Mutating an antibody against a helix-turn-helix protein

The surface this antibody covers belongs to a helix-turn-helix protein from Eubacteriales. It spans helices, strands and loops, including the tail of the sequence, and mixes acidic and basic side chains with polar and hydrophobic ones. The binder is an Fv, the paired heavy-chain and light-chain variable domains. All structures and binding outcomes here come from computation, and none has been measured.

The target, possibly one domain of a larger protein, is: MKETARGGYGIVYREIMRNPDIPPESKAIYAYLCSFAGNGDTCYPRVETMQKELCMGKQRFNKYMSILIDSGVVVREREKVGNLAGHNVYKITHRADFS

The starting antibody is: VH: QVQLQQSGAELVRPGTSVKMSCKAAGYSLVNLEIGWIKQRPGHGLEWIGDILFYNLKTNYNEKFKVKATLTADTSSVTAYMQLSSLTSEDSAIYYCTRLSEGMAKYWGQGTLVTVSA VL: DIVMTQSPSSLAMSVGQKVTLSCKSSQSLYYSGNNNDYLAWYQQKPGQSPKMLVYFADNRNSGVPDRFIGSGSGTDFTLTISSVQAEDLADYFCQQALQLPLTFGAGTKLELK

A model of the two together, with the target as the first chain:
């Protein structure tokens, strides 16, 4: 799904964008997620689409997404389906905790 | 860096229980997942289970489900593992780890448990 | 349970040599939801805790020297040390994180020649 300039938008929090411990690439992913989620909701494109649209390869995306997760800006919803250990459901808290 | 500080070595008798701790610092409680891993000389590494601080939900390896009990105290940011009905097979180093996507990103220094017959 | 098989079990090396360690899984570790292989590599030096070198098969963890290179996909993975240093003497473990229970390989021991 692609929003035009007349359509979708999201809210990014200044505190995240001003945080010097969050690198530019992580801020770009954060803003991207915000633009699809509105105010903290959960409907995102597939990861391949996000990587393509953010112009980030798999390794770069993984690195900078993990910074958002480790900081708590993005919360991984832990749902085990059958035996699967991993999952892709993420929610945005708009808070970074580095202490 | 995240620091995981584990409790000290234990010398215990068969049939007793032991409870060890893992104090975490550095990251948001919301995504803090602590896993426990057993290492015996010559037997490699075995995942025992994990606990997520945000809702205290646990996952256990079926091999350890009766042996191990995982808990956490969110106010002190400390995870605990209790091992019950100890036998010589429980003699090992037990690590706590901070899991990210099921991969152990940070490791505690380990707690040595020796079960002496 | 996904079985992780590492080879060789031990390997003697000289400083400066290129070393390749093998890890094979009994099932594919690929997850289509994020296009990653759920495979990690750990280094454990004598008397120390393990430390993660590589995640998602080929992502080097922060602070890990460039000489450590993870590669592979599906069921076949390698960790390459391009120019071995004396401090690389350790046990190396692979681990899958796709399915519970999480499982580890038996390890490869790197020794000084």
């Amino acid at each position: 799904m692609k929003e035009t300039a007349r359509g979708g938008y999201g809210i990014v929090y200044r505190e995240i964008m001003r945080n010097p411990d969050i690198p530019p690439e992580s801020k770009a992913i954060y803003a991207y997620l915000c633009s699809f989620a509105g105010n903290g909701d959960t409907c995102y494109p597939r990861v391949e689409t996000m990587q393509k649209e953010l112009c980030m390869g798999k390794q770069r995306f993984n690195k900078y997404m993990s910074i958002l997760i480790d900081s708590g800006v993005v919360v991984r919803e832990r749902e085990k389906v059958g035996n699967l250990a991993g999952h892709n459901v993420y929610k945005i808290t708009h808070r970074a905790d580095f202490s | 860096q995240v620091q995981l500080q584990q409790s000290g070595a234990e010398l215990v008798r068969p049939g007793t229980s032991v409870k060890m701790s893992c104090k975490a610092a550095g990251y948001s409680l919301v995504n803090l997942e602590i896993g426990w891993i057993k290492q015996r000389p010559g037997h490699g590494l075995e995942w025992i289970g994990d606990i997520l601080f945000y809702n205290l939900k646990t996952n256990y390896n079926e091999k350890f489900k009766v042996k191990a009990t995982l808990t956490a105290d969110t106010s002190s940011v400390t995870a605990y593992m209790q091992l019950s009905s100890l036998t010589s097979e429980d003699s090992a180093i037990y690590y706590c780890t901070r899991l990210s996507e099921g991969m152990a990103k940070y490791w505690g220094q380990g707690t040595l448990v020796t079960v002496s017959a | 349970d996904i079985v992780m098989t590492q080879s060789p079990s031990s390997l003697a090396m000289s400083v400066g040599q290129k070393v390749t360690l093998s890890c094979k899984s009994s099932q594919s570790l690929y997850y289509s939801g994020n296009n990653n292989d759920y495979l990690a590599w750990y280094q454990q030096k004598p008397g120390q805790s393990p430390k993660m070198l590589v995640y998602f098969a080929d992502n080097r963890n922060s602070g890990v020297p460039d000489r450590f290179i993870g590669s592979g996909s599906g069921t076949d993975f390698t960790l390459t040390i391009s120019s071995v240093q004396a401090e690389d003497l350790a046990d190396y473990f692979c681990q899958q994180a796709l399915q519970l229970p999480l499982t580890f390989g038996a390890g490869t021991k790197l020794e000084l020649k």

Residues are numbered sequentially along each chain, not by an antibody convention. Each variant is made from, and compared with, the working design, meaning the best so far.

Light-chain L98, in CDR-L3, rests against target L84 and forms a backbone hydrogen bond with target A85. What happens if light-chain L98I moves the branch in its side chain? The change is predicted to be neutral, and the working design stays. Isoleucine keeps the backbone bond but loses the L84 contact, which suggests that this bit of packing contributes little.

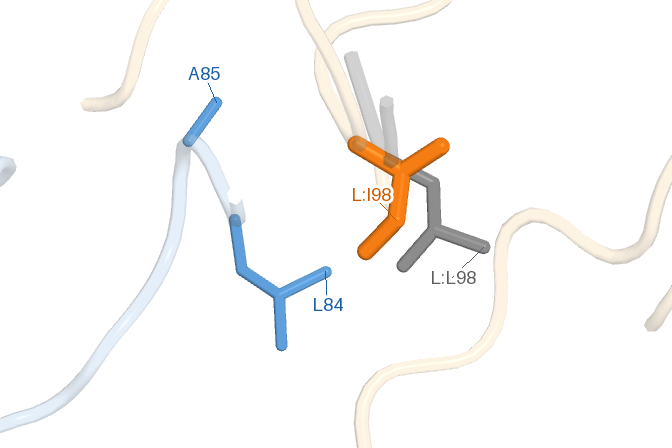
Light-chain L98I near target L84 and A85, with the old side chain gray, the new one orange and target residues blue. In every panel, a dashed line is a polar contact in that particular model; the description keeps to bonds found in a majority of the models.

Light-chain Y31, in CDR-L1, grazes target H87 and N88, while framework Y55 grazes target N62, K63 and S66. How does light-chain Y31W/Y55G fare, enlarging one ring and deleting the other? It is expected to hurt and is dropped. The model cannot place this antibody with confidence. Tryptophan might crowd the target loop, or glycine might leave CDR-L2 unsupported, but the two effects cannot be separated.

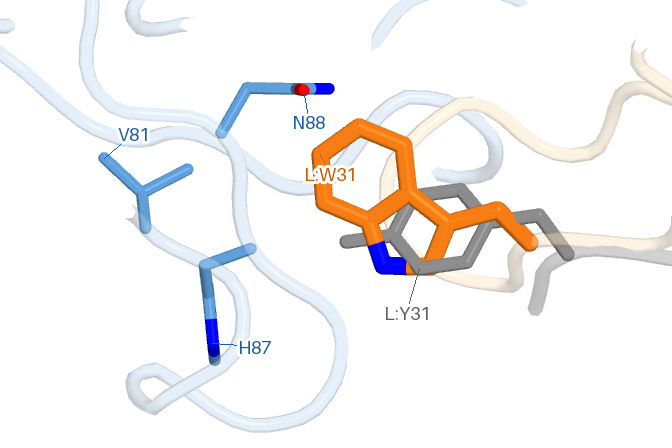
Light-chain Y31W with target V81, H87 and N88.

Heavy-chain Y54, in CDR-H2, has no lasting target contact. Light-chain N59, in CDR-L2, lies against target Q59 and hydrogen bonds to its backbone and to target N62. What comes of heavy-chain Y54H with light-chain N59R? The predicted loss is large, so the pair is discarded. No reliable pose emerges. A long, positive arginine may be a poor substitute for a compact amide on a helix bearing target K58, R60 and K63, although the histidine could share the blame.

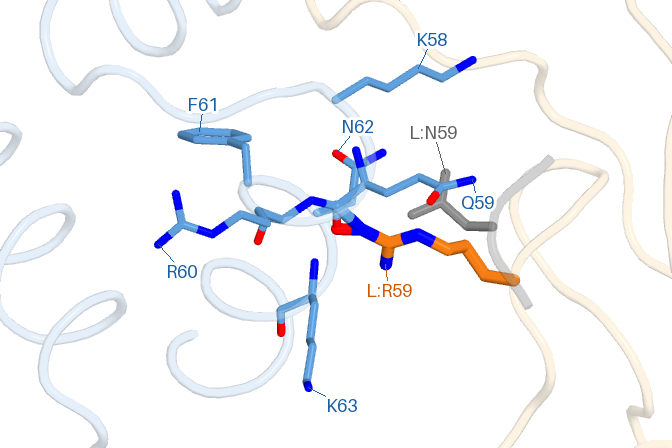
Light-chain N59R with target K58, Q59, R60, F61, N62 and K63.

Heavy-chain K105, in CDR-H3, forms a salt bridge with target D70. Does heavy-chain K105R, a different positive side chain, matter? The prediction is neutral, and lysine stays. Arginine makes the same bridge, so either base seems to suit this acid. Elsewhere, a backbone bond from light-chain G33 to target N88 disappears.

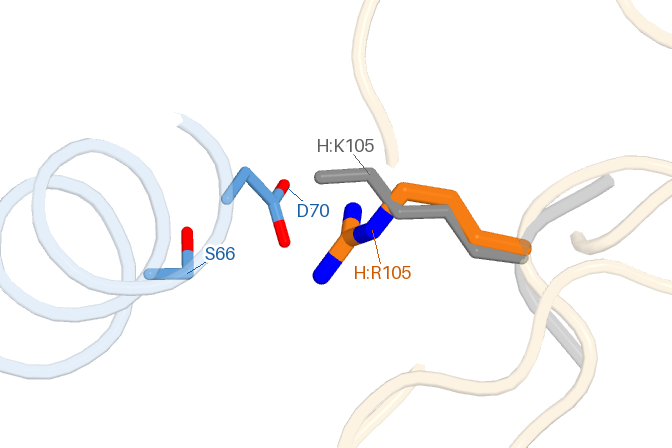
Heavy-chain K105R with target S66 and D70.

What if heavy-chain K105N removes that charge, together with light-chain A97T at a CDR-L3 position that just brushes target A85? This too is predicted to be neutral and is not kept. Asparagine finds no stable partner, while threonine still only brushes A85. Unless threonine compensates in some unseen way, the bridge to target D70 appears dispensable here.

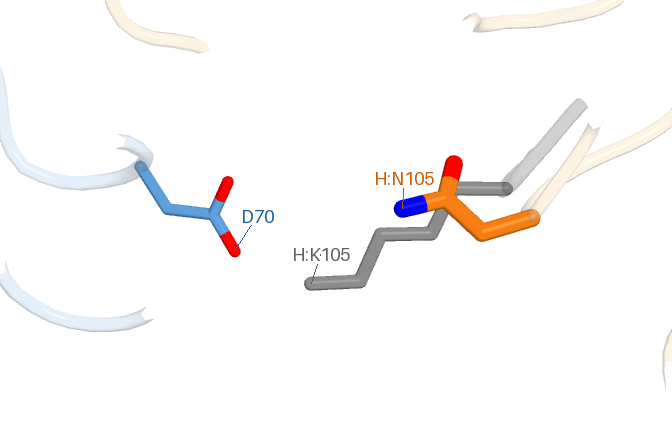
Heavy-chain K105N with target D70.

Light-chain Y55 sits at the fringe of target N62, K63 and S66. What does the larger ring of light-chain Y55W do? It is expected neither to help nor to hurt, so tyrosine remains. Tryptophan packs against these helix residues, while light-chain L98 loses its contact with target L84. Covering such polar side chains with an aromatic ring may bring little reward.

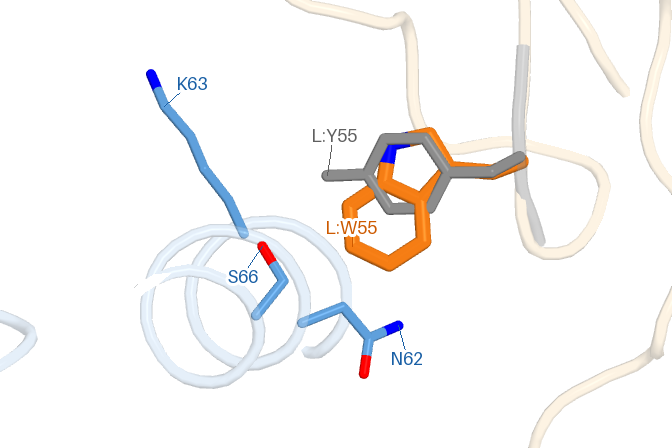
Light-chain Y55W with target N62, K63 and S66.

Heavy-chain S28, in CDR-H1, lies against D97 in the target's tail. How does heavy-chain S28R do beside this acid? The predicted effect is neutral, and the working design stands. Arginine forms a salt bridge with D97 but also approaches target R95, so attraction and repulsion may cancel.

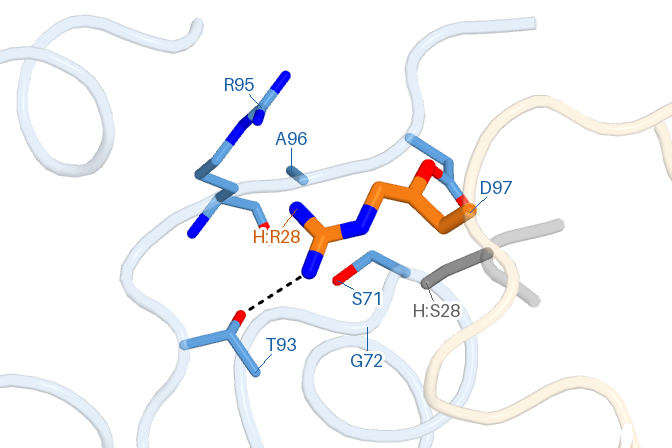
Heavy-chain S28R with target S71, G72, T93, R95, A96 and D97.

Light-chain F56, in CDR-L2, packs against target N62. What follows when light-chain F56E trades the ring for an acid? The mutation is predicted to be deleterious and is set aside. With no trustworthy pose, the reason is tentative, but a flexible, water-seeking glutamate probably cannot replace the flat surface that phenylalanine offers the helix.

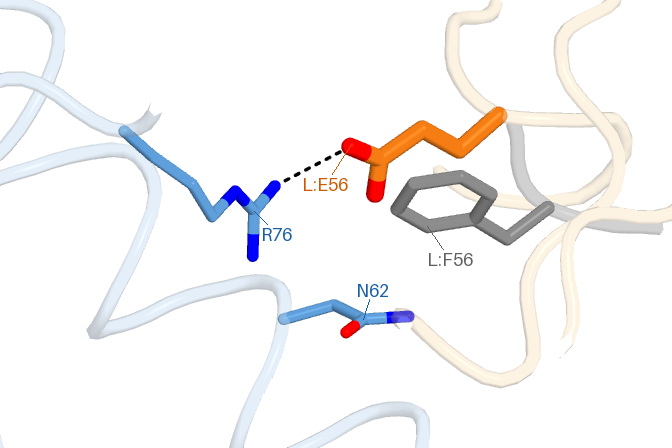
Light-chain F56E with target N62 and R76.

Heavy-chain L29, in CDR-H1, makes no consistent contact with the target. What does heavy-chain L29R bring? It brings a predicted gain and becomes the working design. R29 engages target D97 through a salt bridge and a backbone hydrogen bond, without the close approach to target R95 seen from position 28. That placement may explain the difference. Contacts also change around target R78, which loses its bridge to heavy-chain E33 and gains packing from light-chain Y31 and Y38.

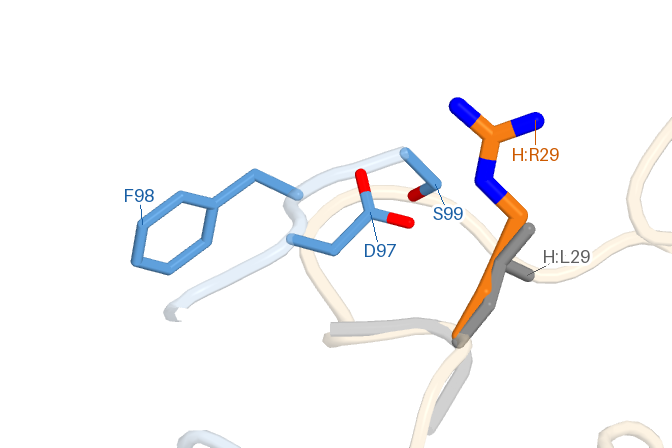
Heavy-chain L29R with target D97, F98 and S99, the old binder laid onto the new pose.

Heavy-chain Y54 still has no regular partner, and light-chain G33, in CDR-L1, began with a backbone bond to target N88. What results from heavy-chain Y54S with light-chain G33E? The pair is predicted to be beneficial, and both are carried forward. The glutamate forms a salt bridge with target R46, bonds backbone to backbone with target V47 and packs against target H87. Light-chain N34 gains a hydrogen bond to target N88, while the serine makes no steady contact. The new bridge is a tempting explanation, but this variant cannot assign credit to either mutation.

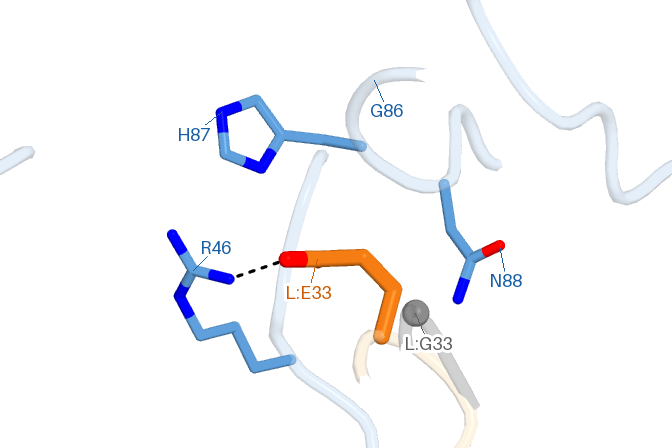
Light-chain G33E with target R46, G86, H87 and N88.

In CDR-L1, light-chain Y30 has no steady target contact, E33 has those just described, and N34 lies against target R76 while bonding to target N88. How does light-chain Y30F/E33G/N34D compare? It is expected to hurt and is not adopted. Glycine only skims target V47 and N88, aspartate sits against V47, and phenylalanine finds no partner. Losing the contacts at either 33 or 34 could be responsible.

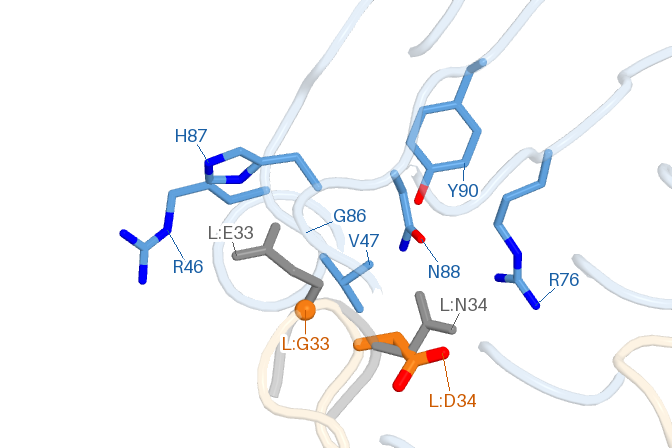
Light-chain E33G and N34D with target R46, V47, R76, G86, H87, N88 and Y90.

What if light-chain Y30F/N34D is made with E33 left in place? Again there is a predicted loss, and the working design holds. D34 packs against target V47 and bridges to target R78, giving up the asparagine's contacts with R76 and N88. Light-chain L98 also loses a backbone bond to R78. In this setting the new bridge apparently fails to repay what is lost, though a role for Y30F cannot be excluded.

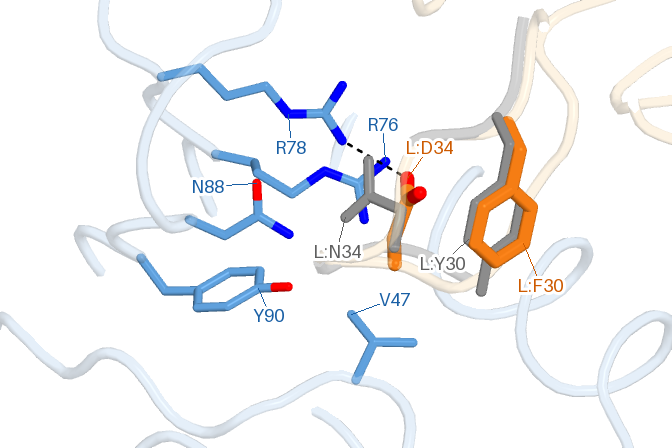
Light-chain N34D and Y30F with target V47, R76, R78, N88 and Y90.

Heavy-chain E101, in CDR-H3, forms a salt bridge with target R76. What is the effect of heavy-chain E101M, similar in length but uncharged? It is predicted to be deleterious, so glutamate stays. Methionine packs against R76, the pose shifts, and heavy-chain S100 loses a hydrogen bond to target D70. The charge pair probably helps hold the antibody in place.

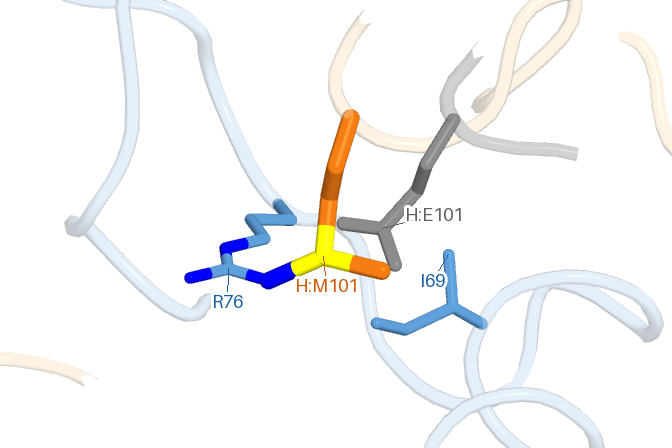
Heavy-chain E101M with target I69 and R76.

Heavy-chain L52, in CDR-H2, has no persistent target contact, nor has light-chain Y30, while light-chain N34 still meets target R76 and N88. What happens when heavy-chain L52N accompanies light-chain Y30F/N34D? The combination is expected to help, and all three enter the working design. D34 now bridges to target R76. Heavy-chain S28, R29 and V30 gain contacts along the target's tail, while heavy-chain N31 loses its bonds to the target backbone. Since the light-chain pair alone gave a predicted loss, L52N makes the difference in this background. It has no steady target contact itself, so it may act indirectly, through loop shape or docking angle.

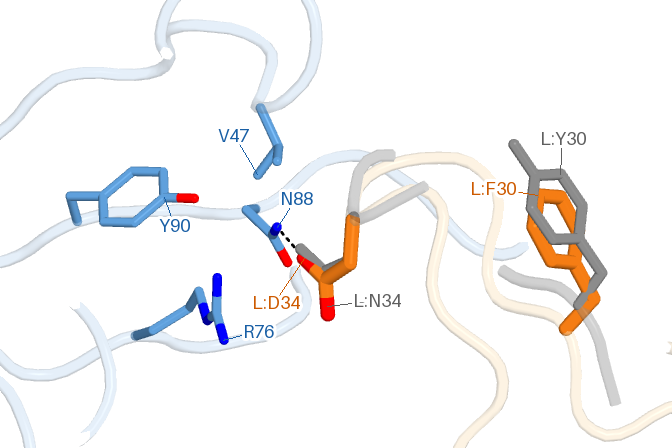
Light-chain N34D and Y30F with target V47, R76, N88 and Y90.

Light-chain E33 continues to bridge to target R46 and pack against target H87. What does light-chain E33G, restoring the starting residue, do now? The result is a predicted gain, and glycine is retained. It only grazes target V47, G86, H87 and N88, so the contacts do not explain the outcome. Perhaps its flexibility lets the loop settle, or it relieves repulsion with the neighboring D34. Glycine did not rescue Y30F/N34D before L52N was present, so context seems to matter, and the R46 bridge is evidently unnecessary here.

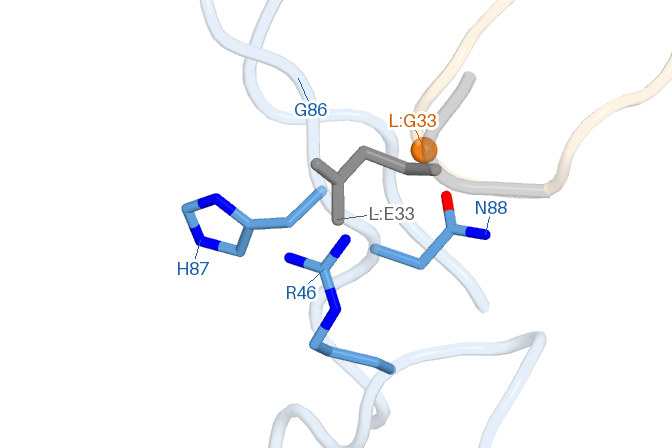
Light-chain E33G with target R46, G86, H87 and N88.

Light-chain Q99, in CDR-L3, is now in marginal contact with target R78. How does light-chain Q99E fare near this base? It is predicted to be neutral and is left out. The glutamate makes no lasting contact, so a nearby opposite charge does not guarantee a salt bridge.

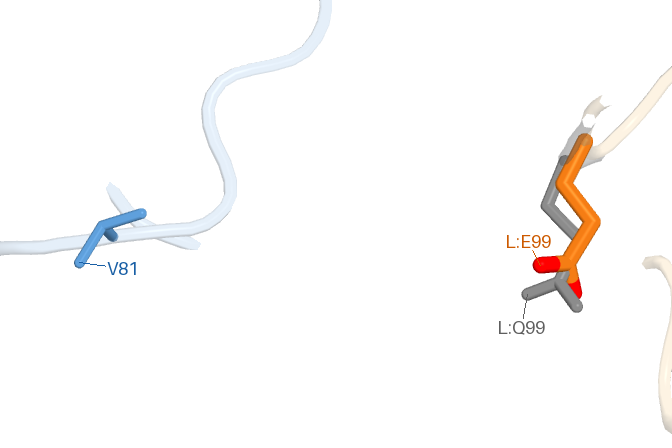
Light-chain Q99E with target V81.

The best design overall carries heavy-chain L29R/L52N/Y54S and light-chain Y30F/N34D, with light-chain position 33 back at glycine. Its predicted gain over the start is large, and its interface is modelled with confidence.

Its sequence is: VH: QVQLQQSGAELVRPGTSVKMSCKAAGYSRVNLEIGWIKQRPGHGLEWIGDINFSNLKTNYNEKFKVKATLTADTSSVTAYMQLSSLTSEDSAIYYCTRLSEGMAKYWGQGTLVTVSA VL: DIVMTQSPSSLAMSVGQKVTLSCKSSQSLFYSGDNNDYLAWYQQKPGQSPKMLVYFADNRNSGVPDRFIGSGSGTDFTLTISSVQAEDLADYFCQQALQLPLTFGAGTKLELK

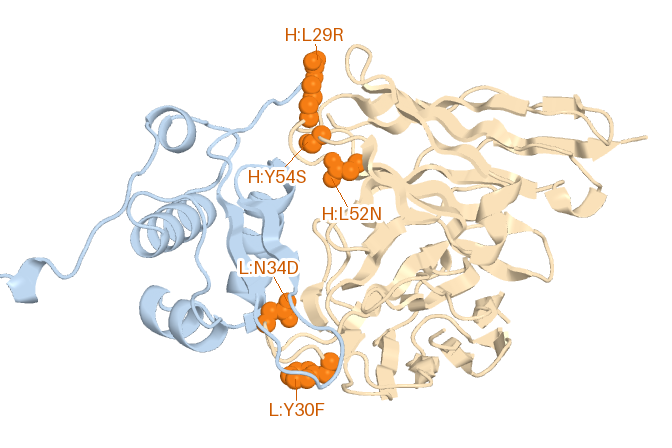
The whole final complex, with the target pale blue, the binder pale orange and side chains that differ from the start as orange spheres.

What, then, does this target want? The predictions favor an arginine at heavy-chain 29 against target D97, with heavy-chain S28 and V30 fitting along the tail, and an acid at heavy-chain 101 facing target R76. On the helix around target N62, they favor an aromatic ring at light-chain 56. The best design also keeps a compact amide at light-chain 59 and pairs light-chain D58 with target K58. Target R78 is held by the rings of light-chain Y31 and Y38 and the backbone of light-chain A97 and L98.

Other preferences are conditional. Light-chain F30 and D34, the latter finally hydrogen bonded to target N88, are favored only alongside heavy-chain N52, and in that setting glycine is preferred at light-chain 33. Heavy-chain S54 is retained, though never tested alone.

The predictions argue against an acid at light-chain 56 or a hydrophobic replacement for heavy-chain E101, and less certainly against light-chain N59R and Y31W/Y55G. They give no reward for more bulk at light-chain 55 or for an arginine placed close to target R95. A salt bridge appears to be worth having only where it suits the surrounding charges and loops.